Minibinder substitutions against a DUF7149 domain-containing protein

A tryptophan on a beta strand marked the binding site on the target, a DUF7149 domain-containing protein from Staphylococcus pseudintermedius, possibly shown here as a single domain. All structures and binding outcomes were computed, and none was measured experimentally.

Target sequence: MMSKEKLNTKAFQEIIAYYLNERLIYKNLEIKKVIITNGLSWFIIEAKEIEKYFFKNKNLIDLVTKFYNNQLSSNKTDFLYSEVIAPEIDKSIEKGITIAHFDLRHALKQGDKIEIKKII

Starting 64-residue minibinder: DDDDDEEILFYVNADEENARIVVPVLREILGNDEAAQAVLPGPPRRRIIFRRRDGGRWTARLLQ

In silico complex, binder last:
């Protein structure tokens, strides 16, 4: 489960893989934000951050492109997630990728009104 | 103009109870209950692209 204490989870790995598939294979430039949630905990990553730490990493992009074109010896998605993307997520966190977070349980306990529209 | 289009790539991993919390949050974010309802019927770990054109109404496309 993705949390502030453990960001590098399958959810984060999968969403980066899907972003890169849209960007590389489908040439989709329109994604502006990525949002990951379990209902209560919400993580938001601007596409500019994903471009900076993932898309501009030439070595990563070469491997991901080959994966989606069936040019690697493994076509297992678990290989892509755990062996290719997960190490780059660790590096992005060390380098200071910006990930916004809010948790509805914390906000409700404090009686604060959540300004949810600011997320978009 | 195509550059005014925007999309949000949305990943939800929620059990049935927590999925009900997602809908009103998305309704507030998107301003569109029909698009927000796209998260309800389905398995956990859903991926959805929300899209609007030129500040228009949000629509939803489920990813596999």
């Amino acid at each position: 489960m993705m949390s502030k204490e453990k960001l590098n989870t399958k959810a984060f790995q999968e969403i980066i893989a899907y972003y890169l598939n849209e960007r590389l294979i489908y040439k989709n430039l329109e994604i502006k934000k990525v949002i990951i949630t379990n209902g209560l905990s919400w993580f938001i990553i601007e596409a500019k951050e994903i471009e900076k730490y993932f898309f501009k990493n030439k070595n990563l992009i070469d491997l991901v492109t080959k994966f989606y074109n069936n040019q690697l010896s493994s076509n297992k998605t678990d290989f892509l997630y755990s062996e290719v993307i997960a190490p780059e997520i660790d590096k992005s966190i060390e380098k200071g990728i910006t990930i916004a977070h809010f948790d509805l349980r914390h906000a409700l306990k404090q009686g604060d009104k959540i300004e949810i529209k600011k997320i978009i | 103009d195509d550059d005014d289009d925007e999309e949000i790539l949305f990943y939800v991993n929620a059990d049935e109870e927590n999925a009900r919390i997602v809908v009103p949050v998305l309704r507030e974010i998107l301003g569109n209950d029909e698009a927000a309802q796209a998260v309800l019927p389905g398995p956990p770990r859903r991926r959805i692209i929300f899209r609007r054109r030129d500040g228009g109404r949000w629509t939803a496309r489920l990813l596999q």

At the start, the binder's first strand paired through backbone hydrogen bonds with target Lys33, Ile35 and Thr37, while its helix covered that tryptophan, Trp42. Each candidate carried binder substitutions made on the baseline, the best design so far, and was compared with it.

1. Bottom line on p.Leu9Lys with p.Glu28Asp: far poorer predicted binding. On the binder's first strand, Leu9 had nestled among target Ile15, Tyr18, Tyr19, Ile31 and Val34. Lysine kept the backbone pairing but packed only against Ile15 and Tyr18, plausibly because charge suited this hydrophobic pocket poorly. Binder helix position 28 also lost target Ile116.

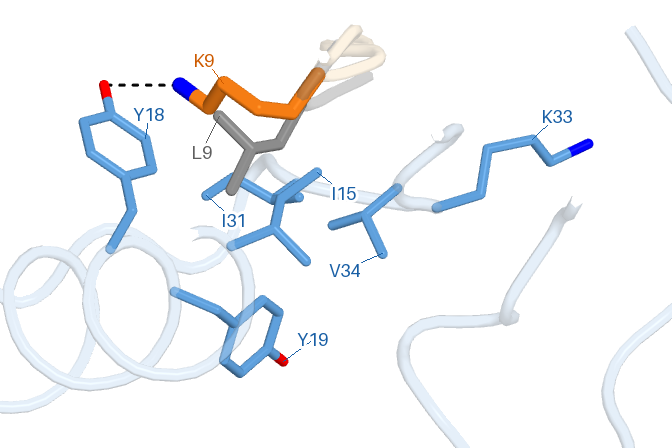
Binder p.Leu9Lys near target Ile15, Tyr18, Tyr19 and Ile31, with the old side chain gray, the new one orange and target residues blue. Throughout, dashed lines are the polar contacts of just the one model drawn; the text goes by what most predictions agree on, which may be fewer bonds.

2. The p.Leu9Met, p.Phe10Trp variant was predicted to bind the target worse. Methionine retained leucine's partners, and the neighboring tryptophan added target Ile120 to Ile35, Thr37 and Trp42. These contacts did not explain the decline.

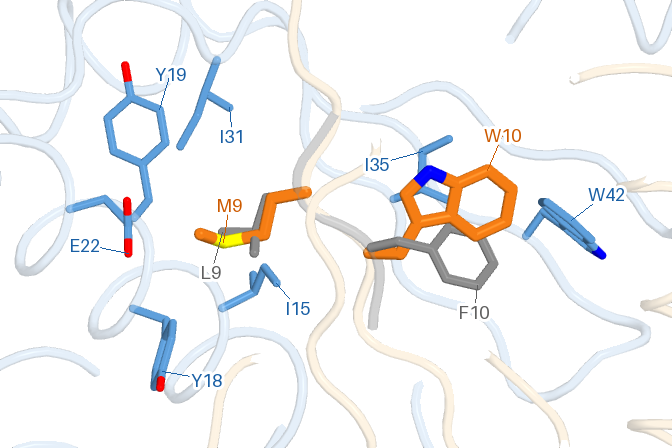
Binder p.Leu9Met and p.Phe10Trp with target Ile15, Tyr18, Ile35 and Trp42.

3. Evaluated p.Ile21Val with p.Leu63Ile. This binder was predicted to bind about as strongly as the baseline. Its helix position 21 traded target Leu40 for Leu104, perhaps an even hydrophobic exchange, and loop position 63 lost only a glancing contact with target Glu22. Neither substitution was kept.

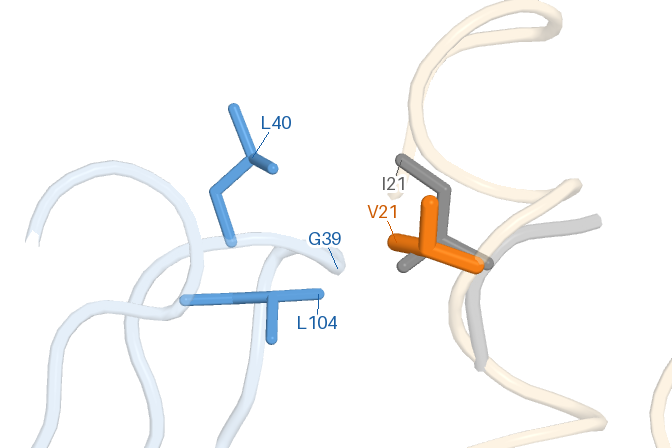
Binder p.Ile21Val with target Gly39, Leu40 and Leu104.

4. With p.Glu7Asn, p.Tyr11Leu and p.Arg61Ile in place, the modelled binder appeared to underperform the baseline. On its first strand, Asn7 preserved the existing contacts, but Leu11 lost target Ile36 and the hydrogen bond to Glu14. On its third strand, Ile61 gave up a salt bridge to target Glu22. Either site could have contributed.

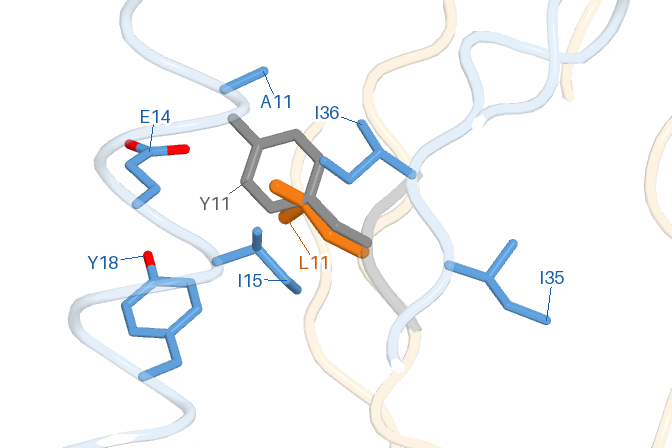
Binder p.Tyr11Leu with target Ala11, Glu14, Ile15 and Ile36.

5. Carrying p.Tyr11His, p.Leu26Met and p.Arg61Lys, the binder was impaired in predicted binding relative to the baseline. Its His11 lost target Glu14, while helix residue Met26 still met target Trp42. Binder Lys61 kept the positive charge but lost the bridge to target Glu22, suggesting that arginine's reach mattered.

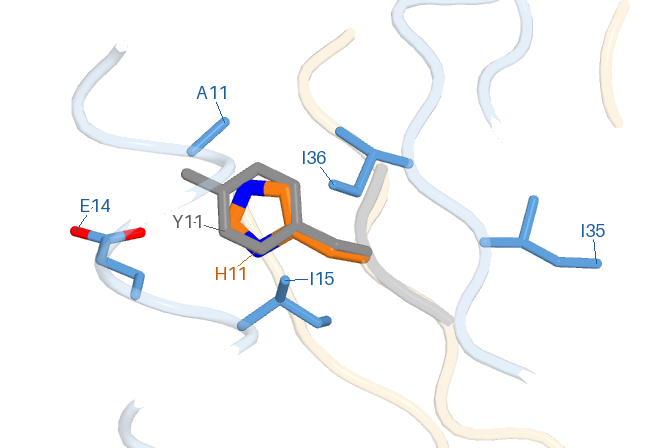
Binder p.Tyr11His with target Ala11, Glu14, Ile15 and Ile36.

6. Summary line: p.Val22Tyr with p.Val25Gly. Direction of predicted binding: downward. Both helix valines had rested on target Trp42. Tyrosine instead met target Asn38 and Gly39, while glycine only grazed Trp42 and lost Ile116. Compact branched side chains probably covered the indole ring better.

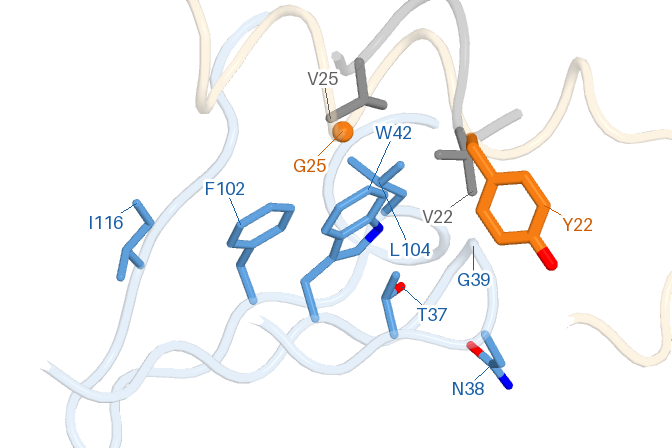
Binder p.Val22Tyr and p.Val25Gly with target Asn38, Gly39, Trp42 and Ile116.

7. Bottom line on p.Glu6Thr with p.Arg47Pro: improved predicted binding. Binder loop residue Arg47 had formed a salt bridge with target Glu14 and a hydrogen bond with Tyr18. Proline surrendered both but lay against Ile15 and Tyr18, so nonpolar packing may have outweighed the polar losses. Binder strand residue Thr6 only brushed target Lys32, where glutamate had packed. Both substitutions entered the baseline, their effects unseparated.

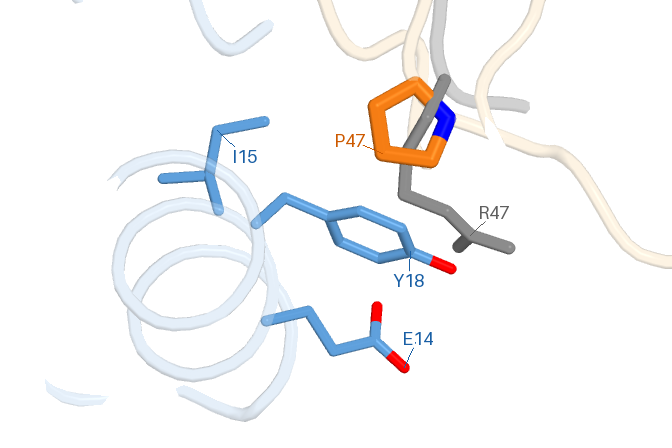
Binder p.Arg47Pro with target Glu14, Ile15 and Tyr18.

8. The p.Tyr11Phe, p.Ile29Val, p.Gln64Pro variant was predicted to bind the target better. Binder Phe11 sat against target Ala11, Glu14 and Ile15, suggesting that tyrosine's hydrogen bond was dispensable. In the binder helix, Val29 added target Ile119 to Ile116 and Ile120. The binder's terminal Pro64 preserved a backbone hydrogen bond to target Tyr18. All three were carried forward and shared the credit.

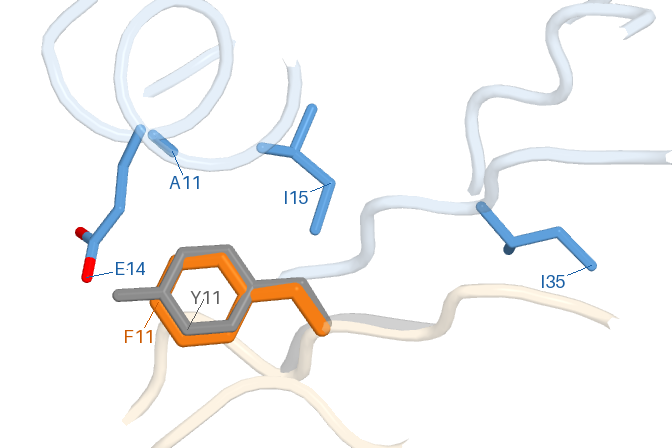
Binder p.Tyr11Phe with target Ala11, Glu14, Ile15 and Ile35.

9. Evaluated p.Leu9Val with p.Ile49Phe. This binder was predicted to bind far more weakly than the baseline. The shorter valine no longer reached target Tyr18 or Tyr19 and probably underfilled the pocket. On the binder's second strand, Phe49 kept isoleucine's contact with target Glu22, though its bulk may also have mattered.

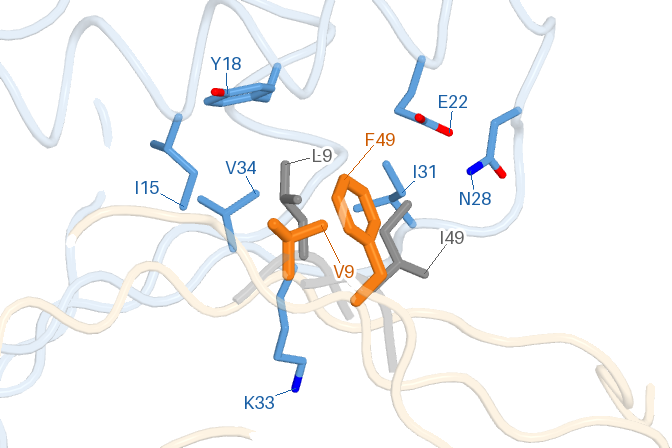
Binder p.Leu9Val and p.Ile49Phe with target Ile15, Tyr18, Glu22 and Ile31.

10. With p.Phe11Trp and p.Arg45Glu in place, the modelled binder appeared to underperform the baseline by a wide margin. Tryptophan added target Ile36, binder Asn13 lost target Ala11, and binder loop position 45 had no stable partner before or after. These small changes did not account for so large a drop.

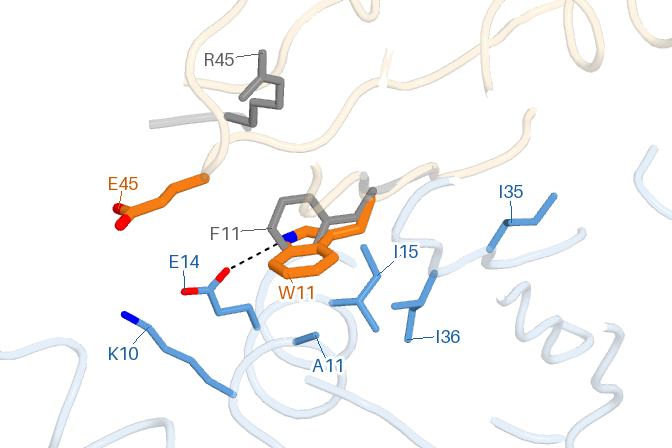
Binder p.Phe11Trp and p.Arg45Glu with target Lys10, Ala11, Glu14 and Ile36.

11. Carrying p.Leu9Phe and p.Leu30Val, the binder was greatly impaired in predicted binding. Phenylalanine kept leucine's partners and added target Glu22, while binder helix position 30 still only skimmed target Ile120. Elsewhere, binder Val25 lost target Leu104 and binder Leu26 lost target Trp42. The larger ring may have crowded the pocket and shifted the interface.

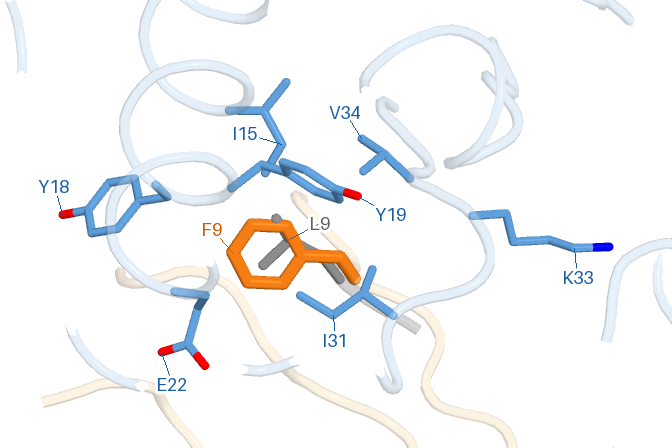
Binder p.Leu9Phe with target Ile15, Tyr18, Tyr19 and Glu22.

12. Summary line: p.Phe10Leu, p.Phe11Trp and p.Pro47Arg. Direction of predicted binding: downward. Binder Leu10 kept only target Ile35, and binder Trp11 hydrogen-bonded to target Glu14. The restored arginine recovered its polar contacts but lost target Ile15. The added polar bonds evidently did not offset the other changes.

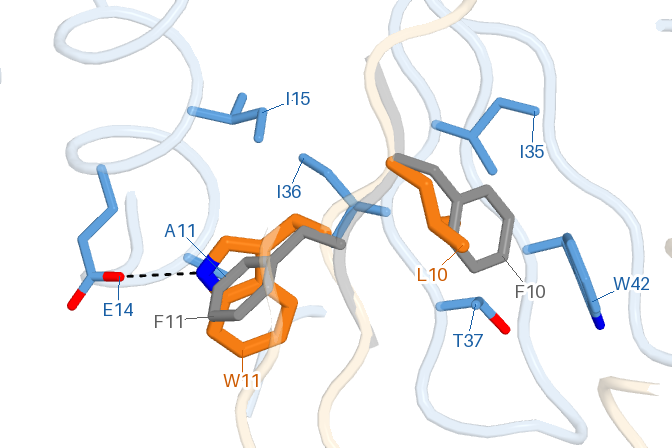
Binder p.Phe11Trp and p.Phe10Leu with target Glu14, Ile35, Thr37 and Trp42.

13. Bottom line on p.Leu9Asp with p.Pro47Lys: far poorer predicted binding. Aspartate hydrogen-bonded to target Tyr18 but lost Ile15, Tyr19 and Val34. Lysine exchanged proline's packing for a salt bridge to target Glu14. Placing a carboxylate in the hydrophobic pocket was probably costly.

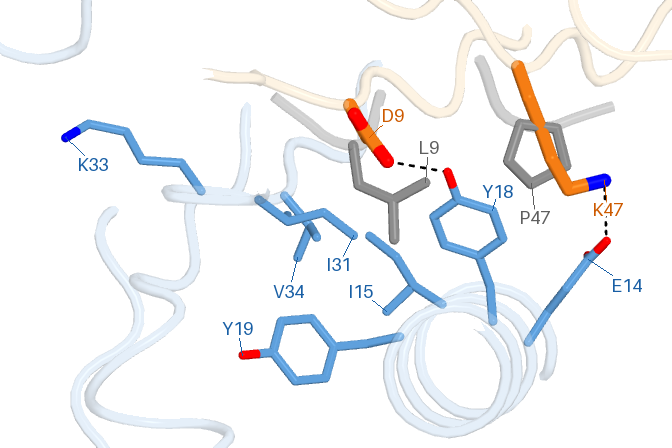
Binder p.Leu9Asp and p.Pro47Lys with target Glu14, Ile15, Tyr18 and Ile31.

14. The p.Glu28Ala, p.Val29Asp variant was predicted to bind the target far worse. It could not be placed reliably, so its contacts were unknown. In the baseline, binder Glu28 had formed a salt bridge with target Lys113, and binder Val29 had rested among target Ile116, Ile119 and Ile120. Losing the bridge, introducing charge beside those isoleucines, or both could have been responsible.

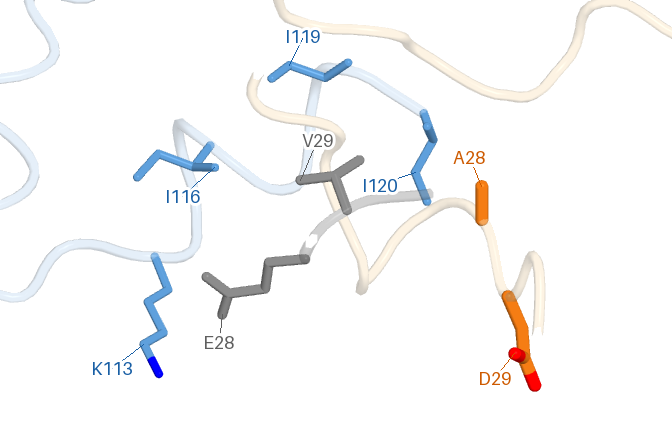
Binder p.Val29Asp and p.Glu28Ala, laid onto the earlier design's pose, with target Lys113, Ile116, Ile119 and Ile120.

15. Evaluated p.Phe10Leu with p.Pro24Ala. This binder was predicted to bind more strongly than the baseline. Its Leu10 kept target Ile35 but lost Thr37 and Trp42, while its Asn18 gained a hydrogen bond to the backbone of target Asn38. Binder position 24 had no lasting target contact in either form, but removing proline may have steadied the helix. The contacts alone did not explain the gain. Both substitutions joined the baseline.

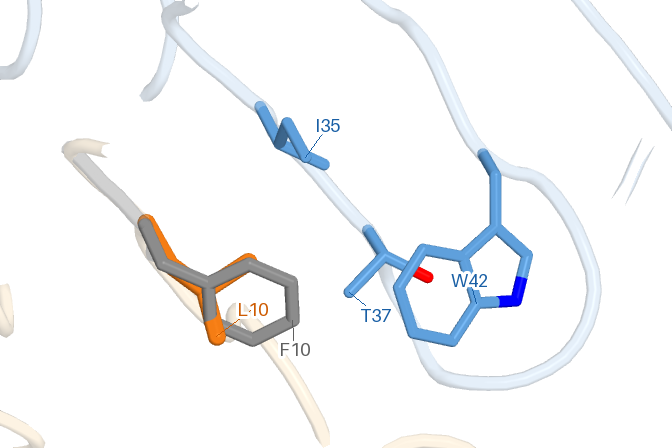
Binder p.Phe10Leu with target Ile35, Thr37 and Trp42.

16. With p.Phe11Trp and p.Arg45Glu in place on the updated baseline, the modelled binder appeared to underperform it. Tryptophan gained target Ile36 and a hydrogen bond to Glu14, but binder Ile8, Val25 and Val29 lost target Ile120, Leu104 and Ile119, respectively. The bulkier ring may have disturbed the fit, though the charge reversal was not tested separately.

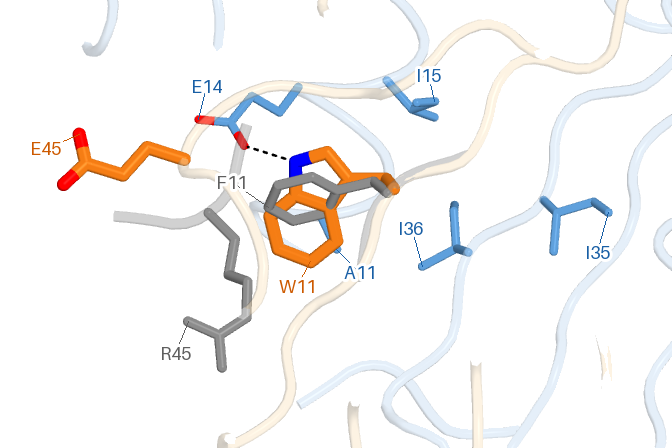
Binder p.Phe11Trp and p.Arg45Glu with target Ala11, Glu14, Ile15 and Ile36.

Candidate 15 was the best overall, with far better predicted binding than the start and a confidently modelled interface. It carried p.Glu6Thr, p.Phe10Leu, p.Tyr11Phe, p.Pro24Ala, p.Ile29Val, p.Arg47Pro and p.Gln64Pro.

Final sequence: DDDDDTEILLFVNADEENARIVVAVLREVLGNDEAAQAVLPGPPRRPIIFRRRDGGRWTARLLP

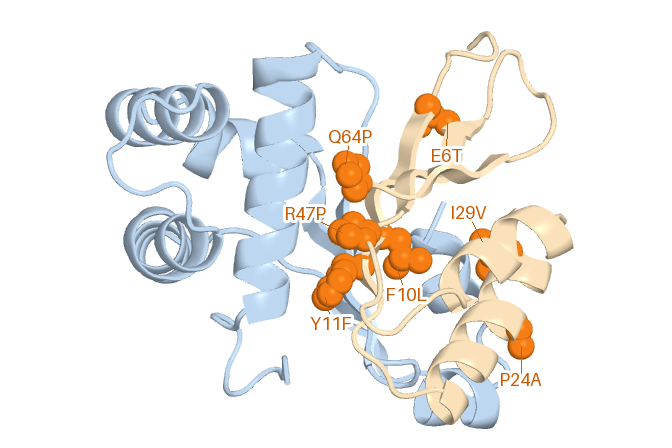
The final complex, with the target pale blue, the binder pale orange and side chains that differ from the start as orange spheres.

The predictions favored a binder whose backbone, from position 7 to 13, paired along target Glu30 to Thr37. That stretch did best with leucine at 9 in the pocket around target Ile15 and Tyr18, hydrophobic residues at 8 and 10 over target Ile35, and phenylalanine at 11. In the binder helix, they favored valines at 22 and 25 over target Trp42, alanine at 24, and a compact hydrophobic residue at 29 against target Ile116, Ile119 and Ile120. Binder Pro47 against target Ile15 and Tyr18, and binder Arg61 bridging to target Glu22, completed the preferred interface.

Because substitutions always came in combination, each preference remained an inference. The predictions disfavored candidates with charge at binder position 9 or 29, any tested replacement for Leu9, tryptophan at 10 or 11, leucine or histidine at 11, or tyrosine at 22 with glycine at 25.